# Nanobody variants against a Bacteroidota thioredoxin family protein

The starting design is a 118-residue nanobody (VHH), modelled against a patch of loop and helix residues on a thioredoxin family protein from Bacteroidota. Every structure and every effect on binding described here comes from a computational prediction, and none is measured.

Target sequence: MTPEELDQKIKNTQGILVYFKNDFCAPCKALRPKVSDLMETAFPQMEMVVVDTVTHPELAGKYNVFGNPTILVFFEGREYIRKSKYISMPEMQGEVERLYNMVFEA

Starting nanobody: EVQLVESGGRLVRTGGSLRLSCAASGSISGIVLFGWFRQAPGKEREVVALISGSSGAAWHADFVKGRFTISRDNAKNTVYLQMNSLKPEDTAVYYCAANDQPDYKDYWGQGTQVTVSS

In silico complex, binder last:
């Protein structure tokens, strides 16, 4: 996926979470299945995209991401949530839920 | 542990050139990504360029594209930022950063001041 393709996907998707990781990052490996499960169960109308910052530094650079893991959440093409490194699942879930309900009226 | 030391920041005139260096030392075999960042007074720190530690793949921010080039000398464990066609808006403290996987840490240098006068 090119930076232009990701940008277009973000702009054309009502709700999207972008998960930045690398394969050597133990916290990334631990957190990813929890985020994936949350997206499937609580936020089924949102999409999730996973980006490897080591093999795709151009994607990390485009979104000003350096630390792993980093979660960006966009609604209607705009970034509303940015969390890096130490990420509280309850805090993130609450922030996403409020915006999700406003956008999707679920 | 990883230690990063930047050097080469100084006063230059508009249109000038400058090369910044970042010497990496310590347990550097685990570093997977290097970056140059900058922070101007009153502004947020922003990424200037990134380079993969394993592949050498590089990325440059649009605001420096064609003017700045990140590179790496593996023999010297040094990352460079070649800065050409400098403008007053490039004035900032420039920081070197490294992402290290064995200890899951981001490392930052102390910064080096670049000042571009008109």
């Amino acid at each position: 996926m090119t930076p232009e393709e990701l940008d277009q996907k973000i702009k054309n998707t009502q709700g999207i979470l972008v998960y930045f990781k690398n394969d050597f990052c133990a916290p990334c490996k631990a957190l990813r299945p929890k985020v994936s499960d949350l997206m499937e169960t609580a936020f089924p109308q949102m999409e999730m995209v996973v980006v490897d910052t080591v093999t795709h530094p151009e994607l990390a650079g485009k979104y000003n991401v350096f630390g792993n893991p980093t979660i960006l959440v966009f609604f209607e093409g705009r970034e509303y949530i940015r969390k890096s490194k130490y990420i509280s699942m309850p805090e993130m879930q609450g922030e996403v839920e409020r915006l999700y309900n406003m956008v999707f009226e679920a | 542990e990883v230690q990063l030391v930047e050097s080469g920041g100084r006063l230059v005139r508009t249109g000038g050139s400058l090369r910044l260096s970042c010497a990496a030392s310590g347990s550097i075999s685990g570093i997977v990504l290097f970056g140059w960042f900058r922070q101007a007074p009153g502004k947020e720190r922003e990424v200037v360029a990134l380079i993969s530690g394993s592949s050498g793949a590089a990325w440059h921010a649009d605001f420096v594209k064609g003017r700045f080039t990140i590179s790496r000398d593996n023999a010297k464990n040094t990352v460079y930022l070649q800065m050409n066609s400098l403008k007053p808006e490039d004035t900032a403290v420039y920081y070197c950063a490294a992402n290290d996987q064995p200890d899951y840490k981001d490392y930052w240098g102390q910064g080096t001041q670049v000042t571009v006068s008109s």

Numbering runs sequentially along each chain and follows no antibody scheme. The interface centres on target F66, which is surrounded by binder L33 from CDR1, F37 from the framework, L50 from CDR2, and A97, N99 and D106 from CDR3. Binder D106 also forms a salt bridge with target K85.

In CDR2, L50, A57 and W59 lie along the target helix bearing P57, E58, A60 and G61. In CDR3, Q101 and Y104 together cover target F24, C25, P27 and N68. Binder V32 rests against target F24 and V54, and the backbone of framework V47 hydrogen-bonds to target N64.

Each round mutates the parent, the best nanobody so far, and is compared with it.

## Round 1: L33D/G35E/S54G

With L33D/G35E/S54G, predicted binding is weaker, and the starting design remains the parent. In the parent, binder L33 lies against target F66, while binder G35 and S54 only graze target F66 and V54, respectively. The variant cannot be placed reliably, so its contacts are unknown. Two carboxylates near an aromatic ring would plausibly be costly to bury.

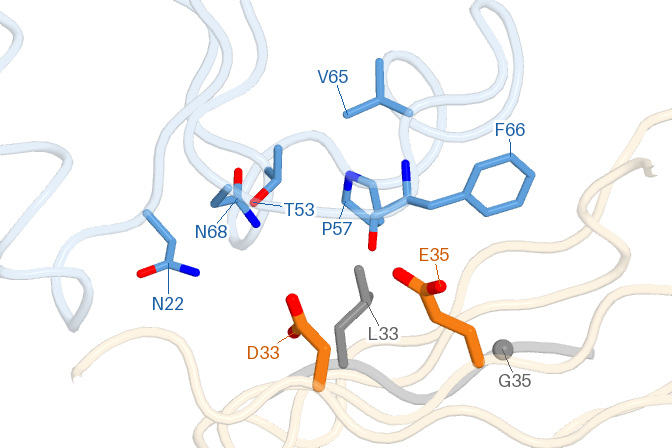
L33D/G35E near target T53, F66 and N68, with old side chains in gray, new ones in orange and target residues in blue. These views use one predicted model apiece and draw its polar contacts as dashes; a bond that most other predictions lack is treated as absent in the text.

## Round 2: L33K/G35I/A57E

L33K/G35I/A57E is predicted to be harmful and is dropped. It introduces a charge and added bulk at the CDR1 positions beside target F66, and an acid where binder A57 meets target P57. The model again settles on no clear binding mode. Lysine may suit the nonpolar site poorly, but its effect is not isolated.

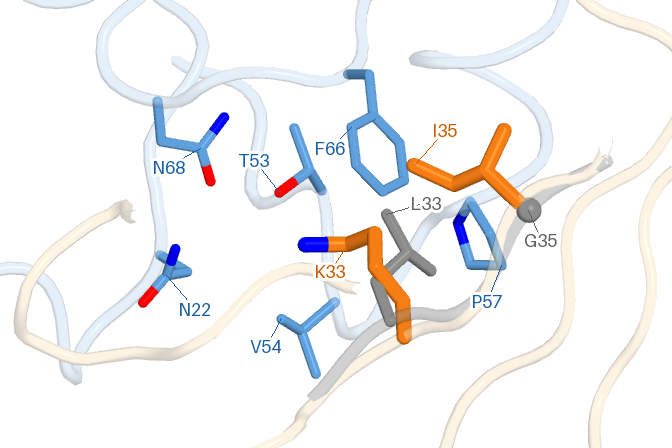
L33K/G35I near target T53, V54 and F66, with the variant laid onto the parent's pose.

## Round 3: L50F/K105V

Predicted affinity falls with L50F/K105V, so the parent stands. Binder L50 sits against target A60 and F66, whereas binder K105 only brushes target K85. A phenyl ring might crowd the space that leucine fills, although the variant's placement is too uncertain to show this.

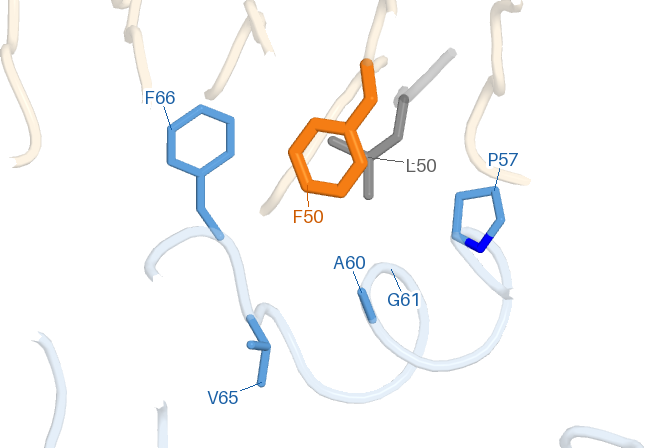
L50F beside target A60, G61 and F66.

## Round 4: S52T/K105M

The S52T/K105M variant is less likely to bind, by the model, and is set aside. In the parent, binder S52 and K105 make marginal contact with target V54 and K85, respectively. The variant has no dependable pose, and these light contacts do not explain the result.

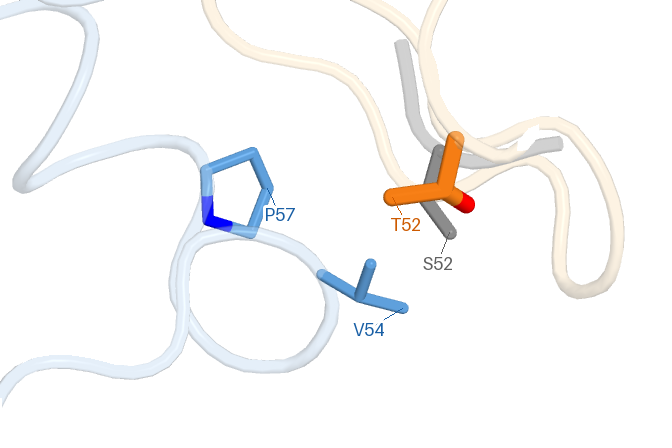
S52T beside target V54 and P57.

## Round 5: A57K

A57K makes predicted binding stronger and gives a new parent. Alanine at this CDR2 position touches only target P57. Lysine keeps that contact, hydrogen-bonds to the backbone of target T55 and forms a salt bridge with target E58. Its hydrocarbon stem appears to suit the proline ring while carrying the amine out to polar partners that alanine cannot reach.

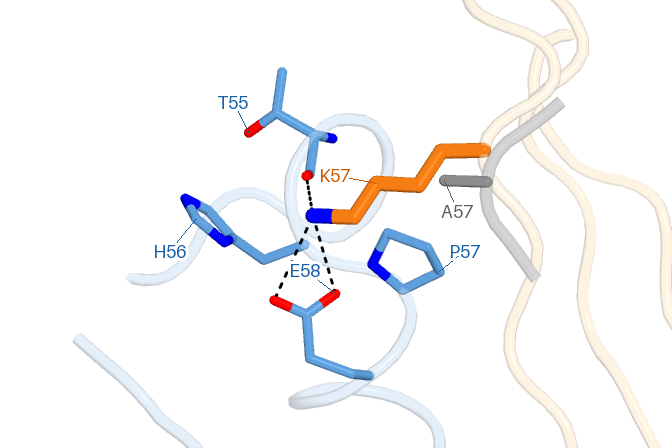
A57K with target T55, P57 and E58.

## Round 6: L33M/P102G/D106N

With L33M/P102G/D106N, predicted affinity rises, and all three mutations are carried forward. Binder M33 retains target F66 and also reaches target T53, perhaps because its unbranched chain is longer and more flexible. Binder position 102 has no stable contact before or after, and N106 stays against target F66 but gives up the salt bridge to target K85.

Elsewhere, binder S54 meets target F24, and binder V32 leaves target V54. This round alone cannot assign the gain to any one mutation.

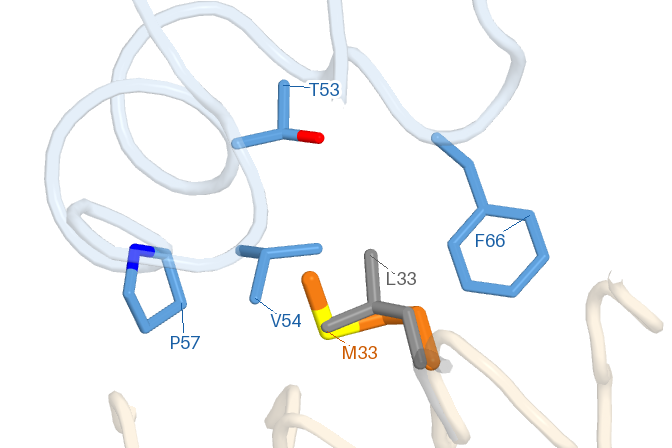
L33M among target T53, V54 and F66.

## Round 7: S52V

S52V is predicted to be helpful and joins the parent. Serine at this CDR2 position contacts target V54, whereas valine spans both V54 and P57. A small hydrophobic group is probably a better match for these nonpolar side chains than a hydroxyl. Binder Y104 also gains contact with target K85, while binder S54 loses target F24.

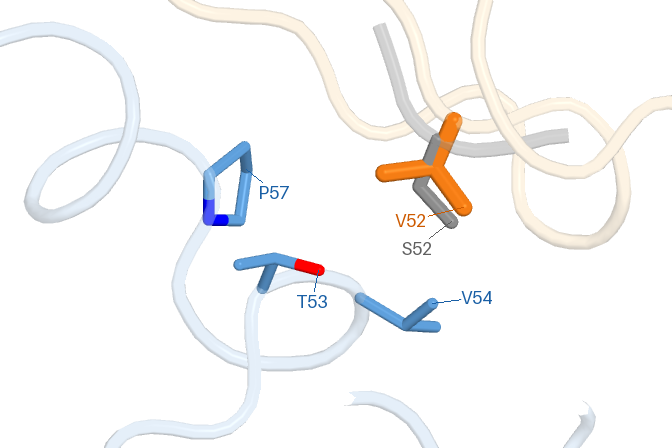
S52V beside target V54 and P57.

## Round 8: M33L

The reversion M33L weakens predicted binding, so methionine stays. Leucine still meets target F66 but no longer reaches T53, and binder N99 loses the hydrogen bond it makes to the target F66 backbone in the parent. This single mutation shows that the model prefers methionine here, and suggests that L33M contributes to the gain in round 6.

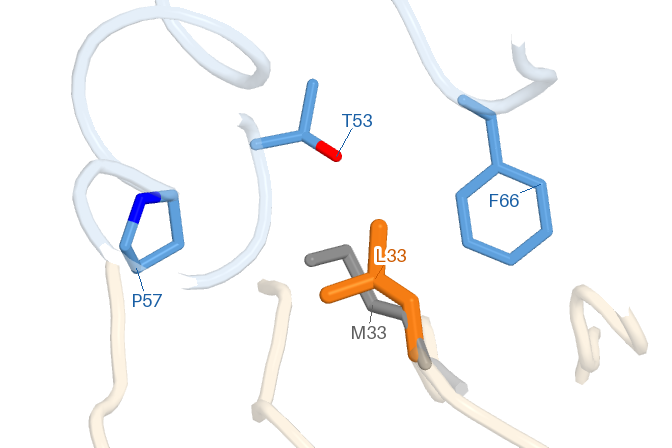
M33L near target T53, P57 and F66.

## Round 9: A97D

Predicted affinity falls sharply with A97D, which is not kept. Binder A97 lies against target F66, but aspartate finds no lasting contact. Binder M33 and L50 also lose that ring, and the hydrogen bond to its backbone passes from binder N99 to N106. A charge at this position seems to disrupt the hydrophobic pocket around the ring.

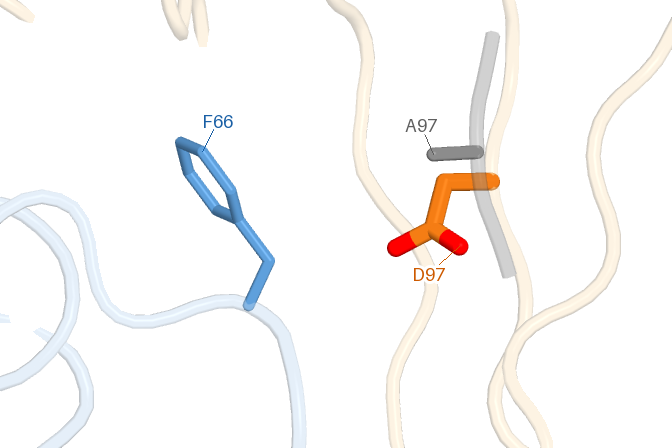
A97D and target F66.

## Round 10: K57W

K57W leaves predicted binding much weaker, and lysine is retained. Tryptophan rests on target T55 and P57 but makes neither the hydrogen bond to the T55 backbone nor the salt bridge to E58. Binder M33 also loses target T53, although binder V47 gains a backbone hydrogen bond to target N64. A larger nonpolar surface apparently cannot replace lysine's polar interactions.

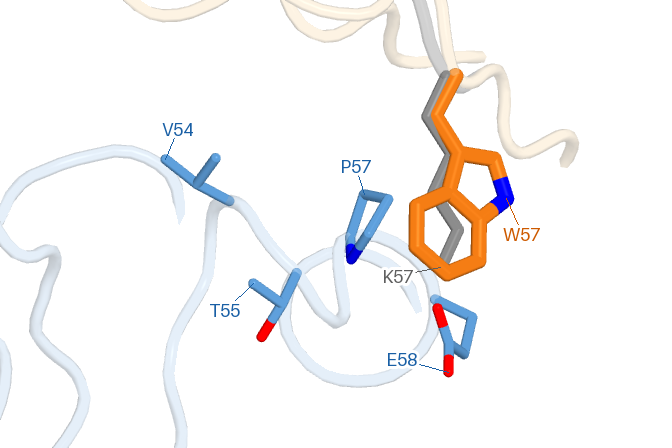
K57W with target T55, P57 and E58.

## Round 11: M33W/A97F

M33W/A97F is predicted to be very harmful, and the parent is unchanged. Binder W33 keeps target T53 and F66 and adds A60, but binder F97 hardly reaches F66. Binder V32, L50 and N99 lose their packing against target F24, A60 and F66, respectively. The two large rings probably overfill the pocket, though their effects cannot be separated.

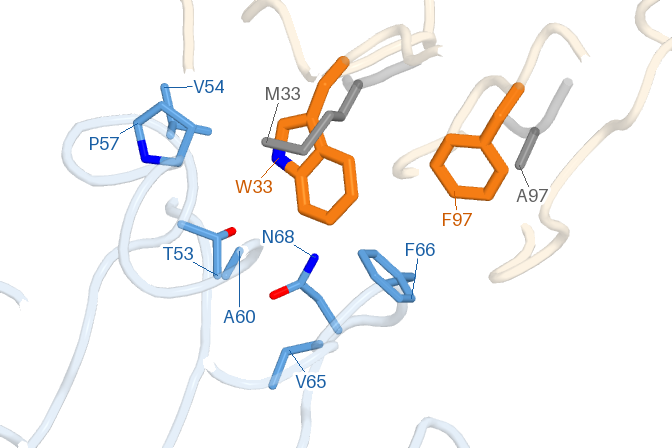
M33W/A97F around target T53, A60 and F66.

## Round 12: V52T/K57L/Y104G

By the model, V52T/K57L/Y104G is less likely to bind, and it is discarded. Binder T52 keeps valine's contacts, while L57 touches target T55 and P57 without lysine's hydrogen bond or salt bridge. Binder Y104 covers target P27, P69, K85 and Y86 in the parent, but glycine only skims K85. Binder N99 also loses its hydrogen bond to the target F66 backbone. Any of these losses could contribute.

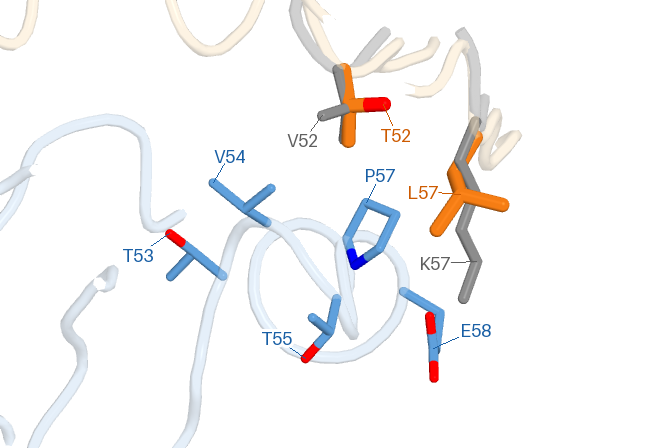
V52T/K57L near target V54, T55, P57 and E58.

## Round 13: M33Y/K57Y

With M33Y/K57Y, predicted affinity falls steeply, and neither mutation is kept. One tyrosine replaces the methionine that spans target T53 and F66, and the other removes the charge that pairs with target E58. No reliable complex emerges, so the cause is uncertain, but the result agrees with those for aromatic residues at these positions in rounds 10 and 11.

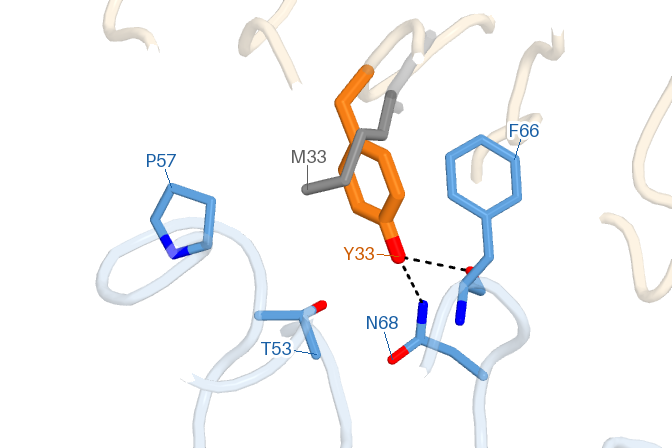
M33Y near target T53, F66 and N68.

## Round 14: A97L/Y104W

A97L/Y104W gives weaker predicted binding and is not carried forward. Binder L97 loses alanine's contact with target F66. Binder W104 keeps target P27 and Y86 and makes a backbone hydrogen bond to K85, but no longer packs against P69 or K85.

Binder M33 leaves target T53 and F66, and binder N99 also comes off that ring. In exchange, binder V47 touches F66 and N106 hydrogen-bonds to its backbone. The rearrangement fits a lack of room at binder position 97, although the tryptophan may share responsibility.

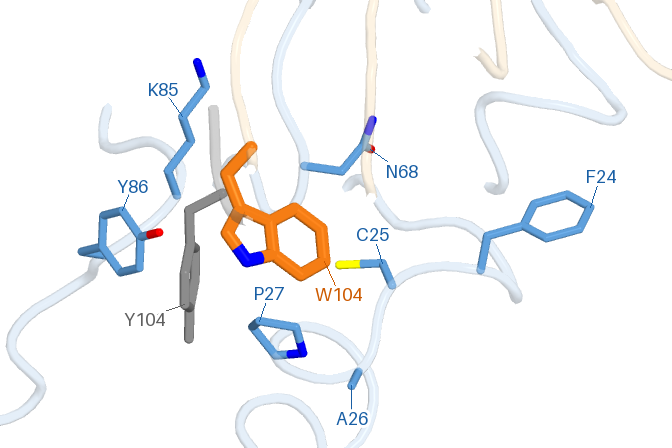
Y104W among target P27, K85 and Y86.

## Round 15: Y104F/N106D

Y104F/N106D strengthens predicted binding, and the variant becomes the parent. Binder F104 keeps target P27 and makes a backbone hydrogen bond to K85, while shedding tyrosine's other packing contacts. Binder D106 retains target F66, lies against K85 and restores the salt bridge to it. The backbone of binder V47 also bonds to target N64. The restored charge pair is a plausible source of the gain, but neither mutation is tested alone.

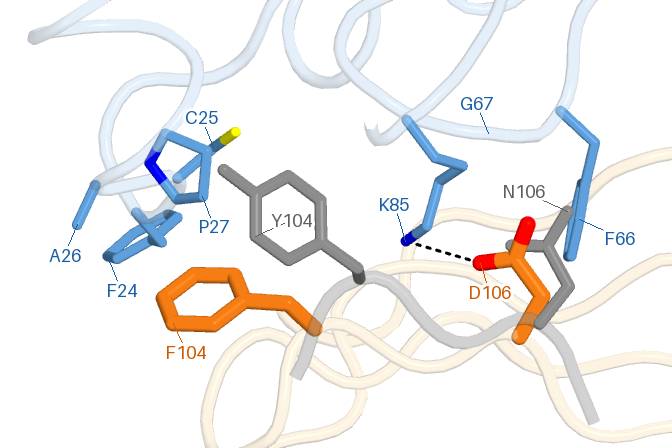
Y104F/N106D with target P27, F66 and K85.

## Round 16: Q101D/G102P

Q101D/G102P raises predicted affinity, and both mutations are kept. Binder Q101 touches only target F24 in the parent, whereas D101 lies against target N22, F24 and C25 and hydrogen-bonds to N22 and N68. Binder P102 adds a contact with target F24 that glycine lacks. The carboxylate appears well matched to the two asparagine amides, and proline may stiffen CDR3. The gain comes even though binder F104 loses its backbone bond to target K85 and binder D106 leaves target F66.

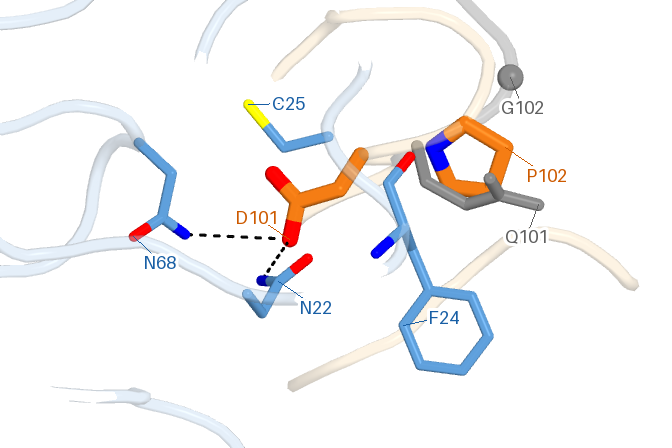
Q101D/G102P with target N22, F24, C25 and N68.

## The final design

The round 16 variant is the best of the series, with far stronger predicted binding than the start. It carries L33M/S52V/A57K/Q101D/Y104F, with binder P102 and D106 back at their starting identities.

Final nanobody: EVQLVESGGRLVRTGGSLRLSCAASGSISGIVMFGWFRQAPGKEREVVALIVGSSGKAWHADFVKGRFTISRDNAKNTVYLQMNSLKPEDTAVYYCAANDDPDFKDYWGQGTQVTVSS

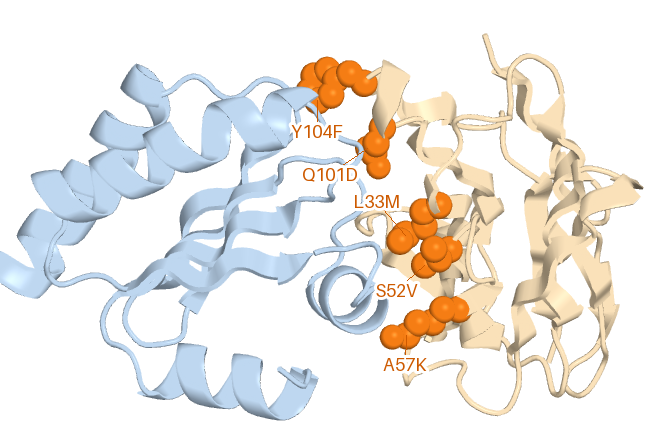
The whole final complex, with the target in pale blue, the binder in pale orange and the side chains that differ from the start as orange spheres.

## What this target wants from a binder

The predictions favor a close-fitting, largely nonpolar pocket for target F66. In the confidently modelled final complex, binder M33, F37, L50 and A97 line this pocket, and N99 both touches F66 and hydrogen-bonds to its backbone. Methionine is preferred to leucine at position 33, and every variant that replaces the small A97 fares worse.

Along the target helix, the model prefers binder V52 against target P57, and binder K57 reaching the target T55 backbone and E58. Binder W59 covers target E58 and G61, while the backbones of framework R45 and V47 bond to target N64.

In CDR3, the favored combination places D101 by target N22 and N68, P102 on target F24 and D106 opposite target K85. The aromatic F104 lies across target C25, P27, P69, K85 and Y86. These preferences rest on combined mutations, so each is less certain individually.

The predictions argue most directly against an acid at binder position 97 and against trading K57 for tryptophan. Combined mutations also suggest avoiding charged or aromatic residues at binder position 33, extra bulk at 35, 50 or 97, acidic or other hydrophobic residues at 57, and removal of the ring at 104.